# Editing a nanobody against a gelsolin-like domain

The surface this nanobody covers is made of one face of a helix, the neighbouring strands and a glycine-rich loop. It belongs to a gelsolin-like domain-containing protein from Protostomia, and the sequence shown may be just one domain of that protein.

Target: MNRVDPAFARVDAKRAGFYVWRIENMQVVPIAKEFYGEFFRGDSYIVLSIKDVRGLDSHVHFWLGNDTSQDEAGVAAYKSVELDDLLGGSPVEHREVEGHESRRFLGYFPNGIK

Starting nanobody: EVQLQASGGGLVQAGGSLRLSCAASGRTSDLLVAAWFRQAPGKEREFVTAIILLVDRTSYTDSVKGRFTISRDNAKNTVYLEMNSLKPEDTAVYYCATAETFRRSKLGRLEEYDYWGQGTQVTVSS

All structures here are predictions, and every effect on binding is computed from them rather than measured. Residues are numbered sequentially along each chain, not by an antibody scheme.

At the start, the binder's CDR1 lies against the strands around target Arg95, CDR2 meets the helix from Ala77 to Asp85, and CDR3 follows Gly89 to His94. Each variant is made from the best design so far, the incumbent, and compared with it. Edits are always to the binder.

## L54M

Q: What does methionine do at CDR2 position 54?

A: The modelled interaction is essentially unchanged, so the starting design stays. Like leucine, methionine rests against target Phe62 and Ala77, suggesting that either nonpolar chain serves here.

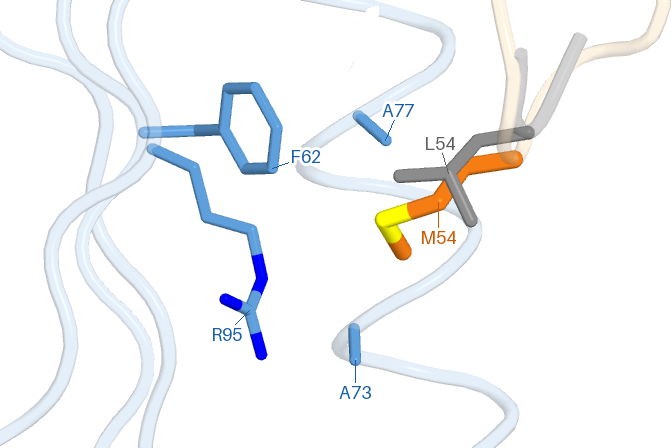
L54M near target Phe62 and Ala77, with the old side chain gray, the new one orange and target residues blue. Throughout, dashed lines are the polar contacts of just the one model drawn; only those that persist from model to model count as bonds in the text.

## R104L

Q: What follows when CDR3's Arg104 becomes leucine?

A: The modelled interaction gets stronger, and this variant becomes the incumbent. Arginine forms salt bridges with target Asp84 and Asp85. Leucine gives these up but lies against both residues, reaches Val81 and keeps the backbone hydrogen bond to Gly89. A close nonpolar fit apparently outweighs charge pairing on this part of the helix.

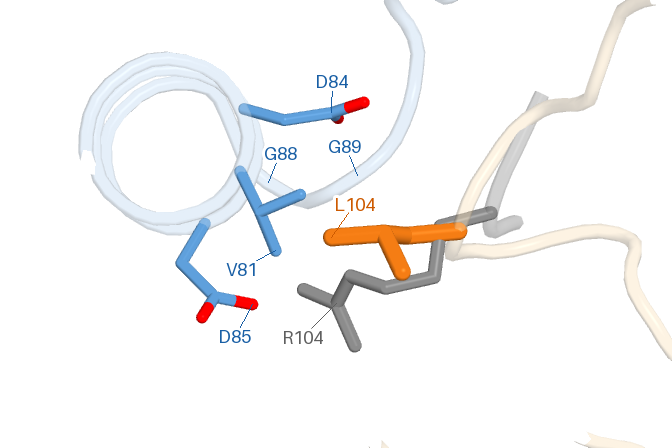
R104L beside target Val81, Asp84, Asp85 and Gly89.

## R103M and L104K

Q: How does the design fare with methionine at 103 and lysine at 104?

A: The modelled interaction gets much weaker, and both edits are dropped. Met103 touches target Ser90 and Val92, as arginine does. Lys104 pairs with Asp85 but loses Val81, a plausible cause, though neither edit is tested alone.

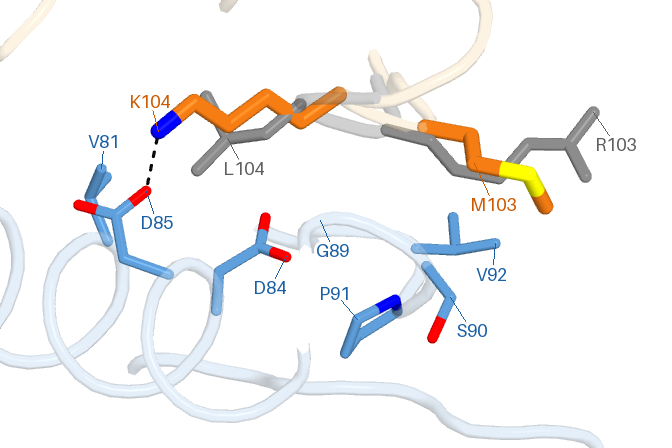
R103M and L104K with target Val81, Asp85, Ser90 and Val92.

## V55K and L104V

Q: What about lysine at CDR2 position 55 with valine at 104?

A: This pair leaves the modelled interaction far weaker and is discarded. The variant cannot be placed reliably on the target, so its contacts are unknown. A charge beside target Ala77 and Tyr78, or a shorter reach toward Val81, could be responsible.

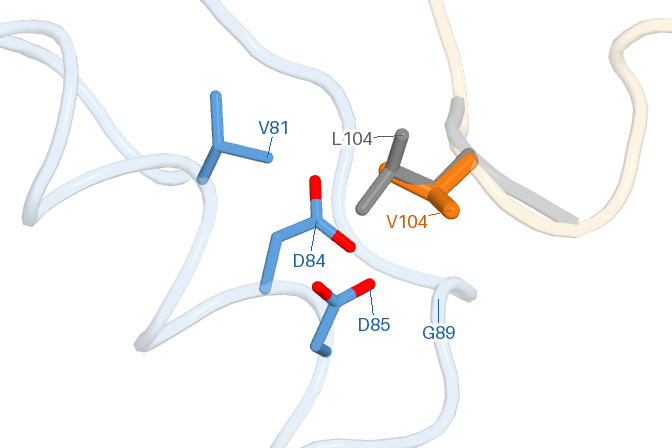
L104V with target Val81, Asp84, Asp85 and Gly89.

## S29D and D30V

Q: What happens when CDR1 gains aspartate at 29 and valine at 30?

A: The modelled interaction holds about level, and the incumbent stays. Position 29 still bonds to target Arg95 through its backbone. Val30 loses the aspartate's salt bridge to Arg95 and finds no lasting contact, so that bridge seems dispensable in this pairing.

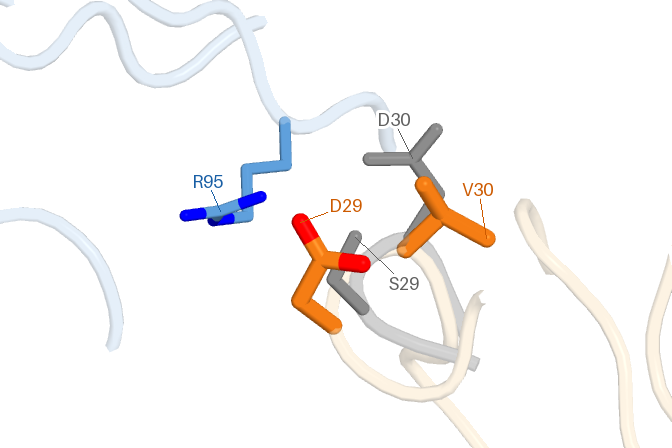
S29D and D30V near target Arg95.

## L104S and S105Y

Q: How do serine at 104 and tyrosine at 105 perform?

A: They weaken the modelled interaction and are not kept. Ser104 hydrogen-bonds to target Asp84 but no longer covers Val81 or Asp85. Tyr105 adds contact with Ser90 while losing serine's additional hydrogen bond to Gly89. Either loss could matter.

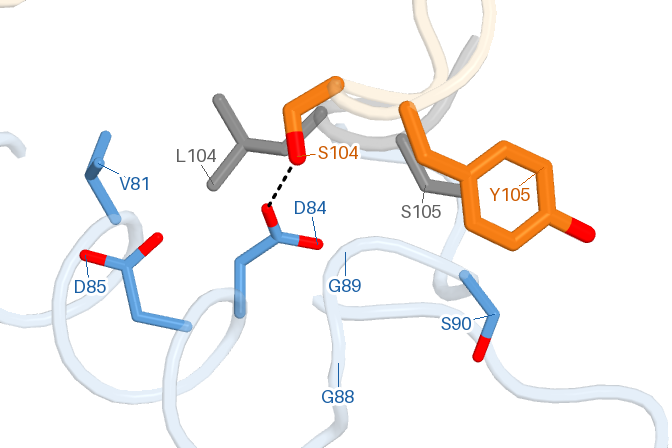
L104S and S105Y with target Val81, Asp84, Gly89 and Ser90.

## T101V and S105D

Q: What comes of valine at 101 and aspartate at 105 in CDR3?

A: The modelled interaction scarcely moves, so neither is adopted. Valine resembles threonine in shape and touches the same target residues, Val92 and His94. Asp105 loses serine's additional bond to Gly89, but keeps the backbone pairing and adds contact with Ser90.

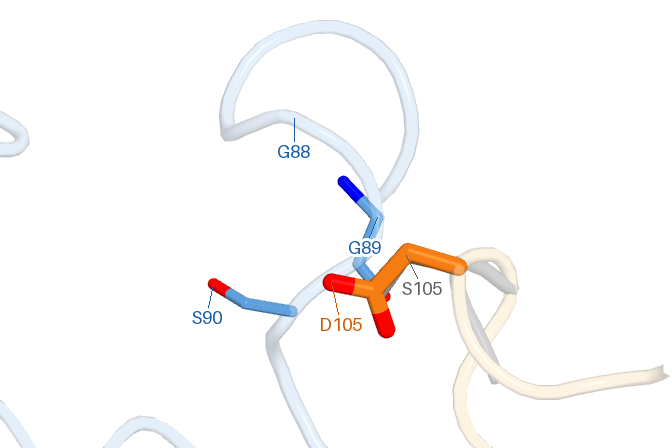
S105D beside target Gly88, Gly89 and Ser90.

## L54I and T101S

Q: What is the effect of isoleucine at 54 with serine at 101?

A: There is no clear change in the modelled interaction, and the incumbent stands. Ile54 adds target Val81 to leucine's contacts with Phe62 and Ala77, while the smaller Ser101 only grazes Val92 and His94. A gain and a loss may be cancelling.

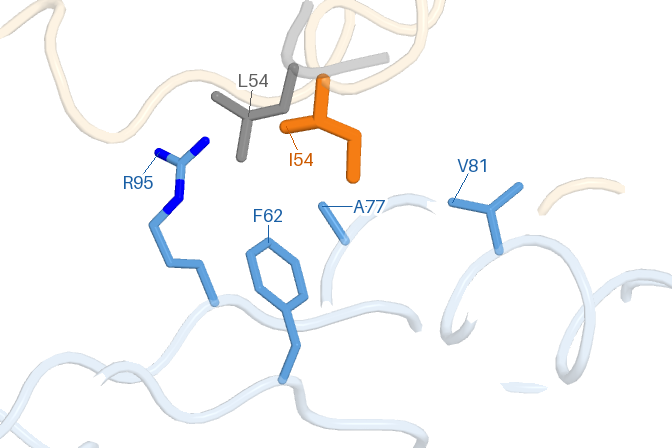
L54I with target Phe62, Ala77 and Val81.

## V55I and S105N

Q: Where do isoleucine at 55 and asparagine at 105 take the design?

A: The modelled interaction strengthens, and both edits carry forward. Ile55 keeps valine's contacts with target Ala77 and Tyr78 and extends to Val81. Asn105 retains the backbone pairing with Gly89 but not serine's additional bond. Fuller coverage of the helix is a likely explanation, though the edits are not separated.

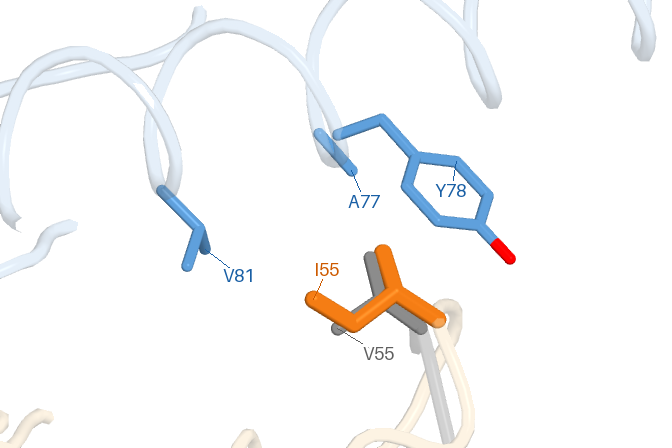
V55I against target Ala77, Tyr78 and Val81.

## S29H and F102H

Q: What do histidines at 29 and 102 do?

A: The modelled interaction gets weaker, so both are set aside. Position 29 keeps its backbone bond to target Arg95, and His102 pairs with and touches Glu93 as phenylalanine does. These contacts do not explain the decline.

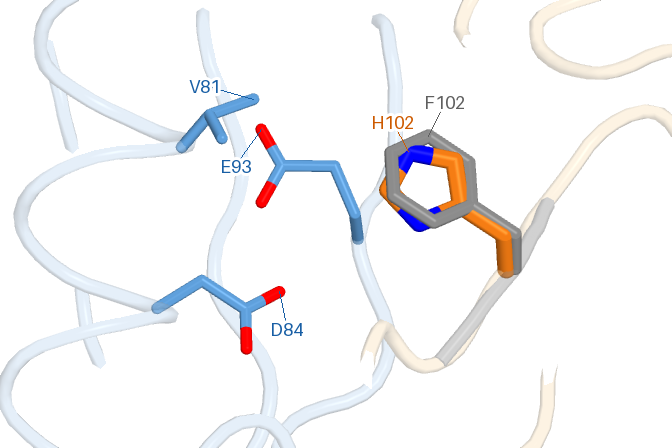
F102H with target Val81, Asp84 and Glu93.

## F102I

Q: How does isoleucine compare with phenylalanine at 102?

A: It gives a weaker modelled interaction, and Phe102 stays. The backbone bond to target Glu93 survives, but the side chain no longer rests on that residue. Binder Leu104 also loses Val81, and Leu32 shifts from His94 and Arg95 to Phe62 and Glu93. The phenyl ring may help seat its neighbours.

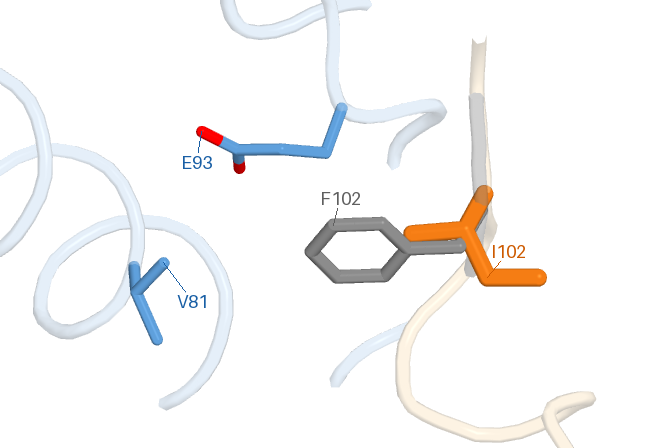
F102I near target Val81 and Glu93.

## T101S and N105S

Q: What results from serines at both 101 and 105?

A: The modelled interaction weakens, leaving the incumbent in place. Ser105 regains its additional hydrogen bond to target Gly89, but Ser101 only skims Val92 and His94. Losing threonine's methyl group may cost more than that bond returns.

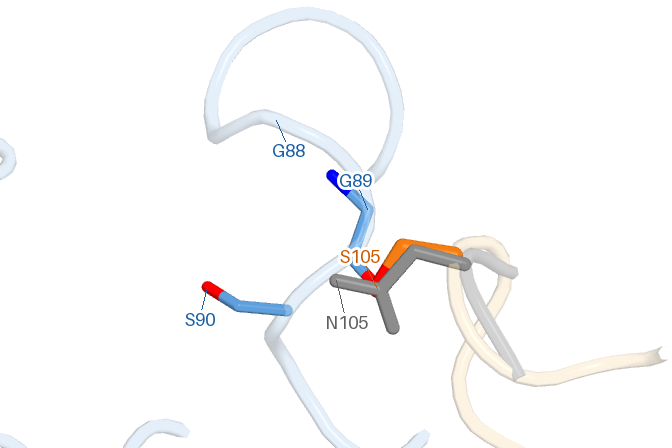
N105S beside target Gly88, Gly89 and Ser90.

## L32I and R57Y

Q: What about isoleucine at 32 in CDR1 and tyrosine at 57 in CDR2?

A: A weaker modelled interaction results, and neither is retained. Ile32 keeps target Arg95 but loses His94. Tyr57 touches Val81 as arginine does, but cannot form the salt bridge to Asp85. Binder Ile55 also slips off Val81, so several causes are possible.

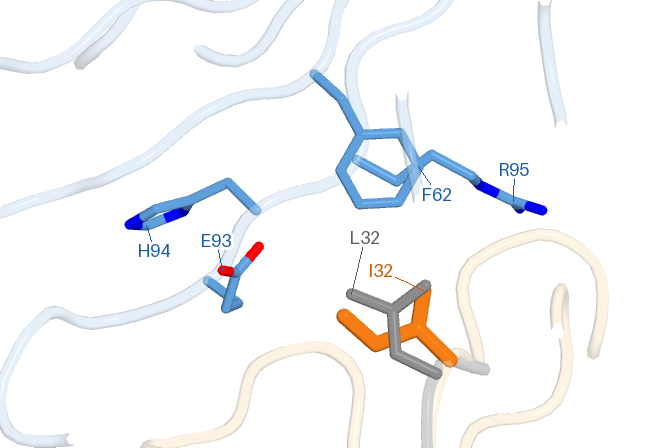
L32I with target Phe62, His94 and Arg95.

## I52L and L54I

Q: What happens when CDR2 positions 52 and 54 trade side chains?

A: The modelled interaction gets stronger, making this the new incumbent. Ile52 has no lasting target contact, whereas Leu52 reaches Val81. Leu54 touches only Phe62 in the preceding design, while Ile54 also meets Ala77 and Val81. Together they seem to enclose the helix's nonpolar face better.

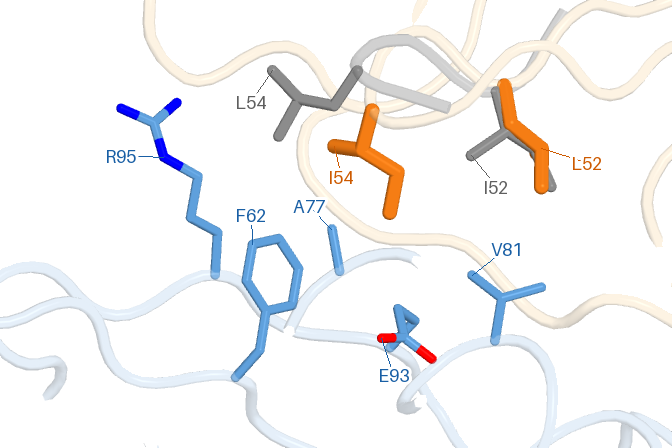
I52L and L54I with target Phe62, Ala77 and Val81.

## L32H and I55L

Q: How does the design respond to histidine at 32 and leucine at 55?

A: The modelled interaction becomes much weaker, and the pair is dropped. His32 keeps leucine's contacts with target His94 and Arg95, though it is more polar. Leu55 holds Tyr78 and Val81 but loses Ala77. That modest difference does not readily explain so large a fall.

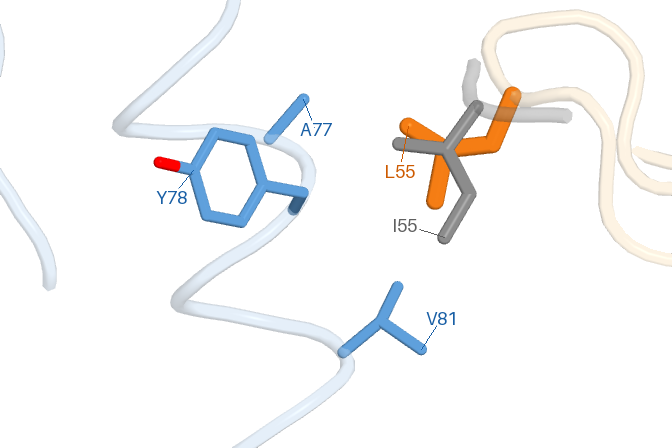
I55L against target Ala77, Tyr78 and Val81.

## I54S and L104M

Q: What do serine at 54 and methionine at 104 bring?

A: Together they make the modelled interaction weaker, so the incumbent stays. Ser54 leaves target Val81 and hardly reaches Phe62 or Ala77. Met104, although nonpolar, loses Val81 and Asp85. Both edits thin the helix contacts, and either could be responsible.

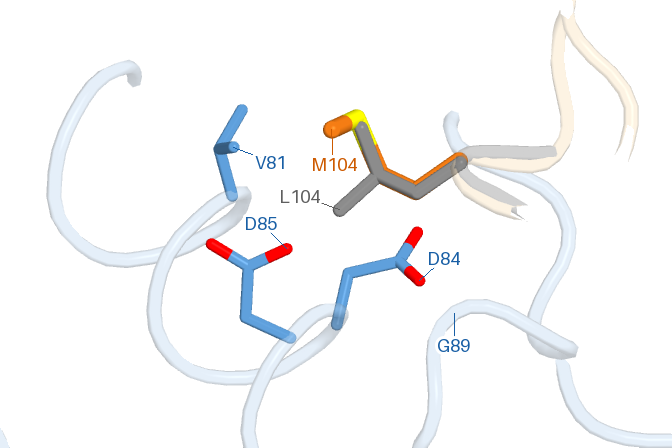
L104M with target Val81, Asp84, Asp85 and Gly89.

## L104H

Q: What does histidine do at 104?

A: It weakens the modelled interaction sharply and is not kept. His104 hydrogen-bonds to target Asp85 but loses leucine's contact with Val81 and Asp84. Binder Leu52 also leaves Val81, while Asn105 gains a bond to Gly88. New hydrogen bonds apparently cannot replace the nonpolar fit.

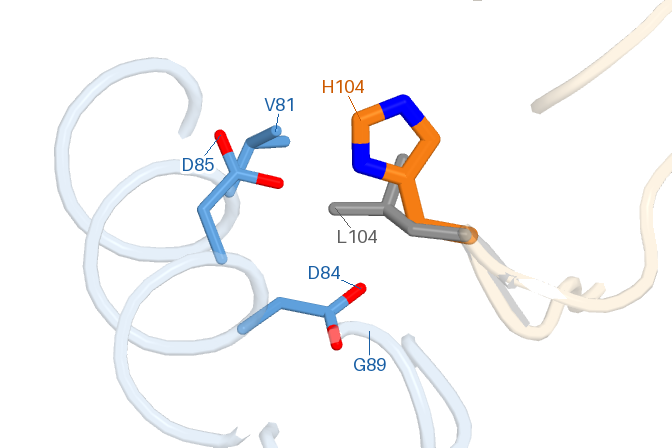
L104H with target Val81, Asp84, Asp85 and Gly89.

## I55V and L104R

Q: What if positions 55 and 104 return to their starting residues?

A: The modelled interaction is far weaker, so Ile55 and Leu104 remain. Val55 loses target Ala77. Arg104 forms a salt bridge with Asp85 but leaves Val81 and Asp84, and binder Leu52 loses Val81 too. This is consistent with the earlier preference for leucine over arginine.

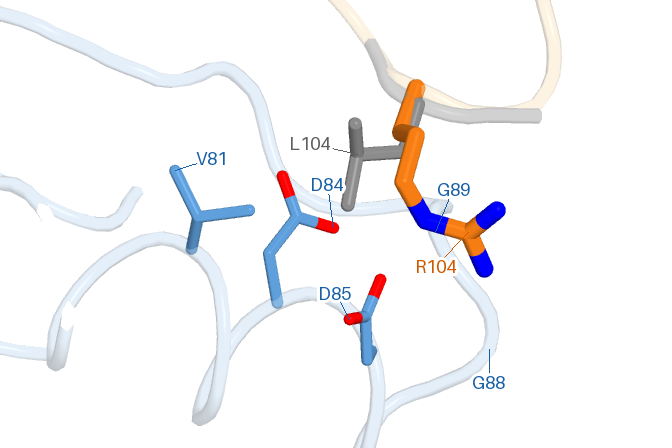
L104R with target Val81, Asp84, Asp85 and Gly89.

## R103K and L104R

Q: How does lysine at 103 work alongside arginine at 104?

A: The modelled interaction gets much weaker, and neither edit is adopted. Lys103 keeps target Val92 but loses Ser90. Arg104 again pairs with Asp85 while it and binder Leu52 lose Val81. That recurring pattern points toward position 104, without excluding a cost at 103.

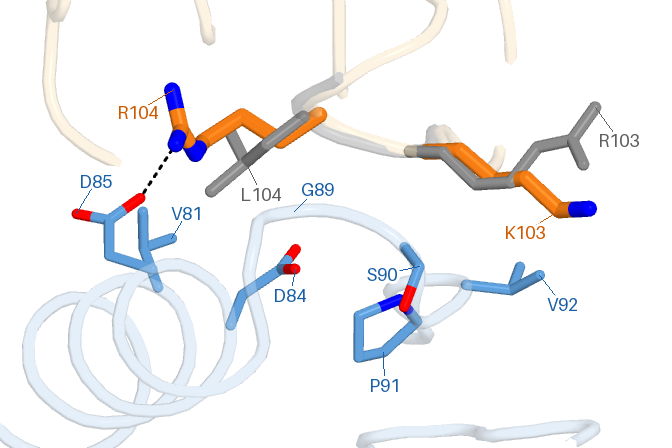
R103K and L104R with target Val81, Asp85, Ser90 and Val92.

## What this target wants from a binder

The best design carries I52L, L54I, V55I, R104L and S105N. Its modelled interaction is much stronger than the starting design's, and the predicted interface is moderately confident.

Final nanobody: EVQLQASGGGLVQAGGSLRLSCAASGRTSDLLVAAWFRQAPGKEREFVTAILLIIDRTSYTDSVKGRFTISRDNAKNTVYLEMNSLKPEDTAVYYCATAETFRLNKLGRLEEYDYWGQGTQVTVSS

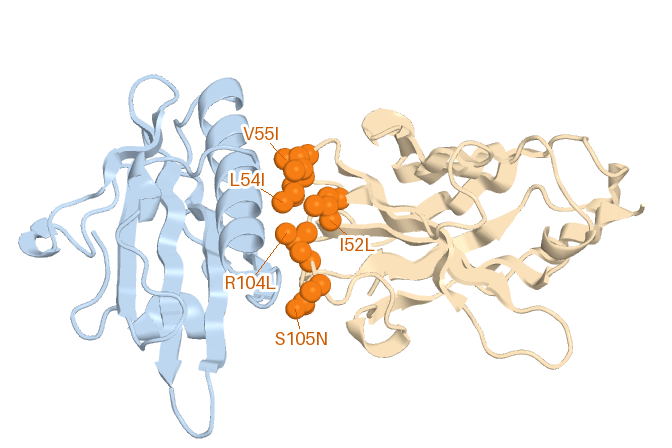
The whole final complex, with the target pale blue, the binder pale orange and side chains that differ from the start as orange spheres.

The predictions favor a nonpolar cluster around target Val81, made of binder Leu52, Ile54, Ile55 and Leu104, with the isoleucines also covering Phe62, Ala77 and Tyr78. The clearest preference is for leucine at 104, despite the aspartates beside it.

Along the target's loop and strand, the predictions favor Phe102 against Glu93 and preserve the backbone bonds from 102 to Glu93 and from 104 and 105 to Gly89. Position 105 appears to accept several small polar side chains, and 101 a branched threonine or valine. Leu32 on His94 and Arg95, Arg57 paired with Asp85, and Arg103 on Ser90 and Val92 are reasonable to keep, though none is tested alone.

The predictions disfavor charged or polar residues at 104, replacing Phe102, and probably shrinking the side chains at 54 and 55. Above all, they argue against trading nonpolar contact with Val81 for a salt bridge or hydrogen bond to the nearby aspartates.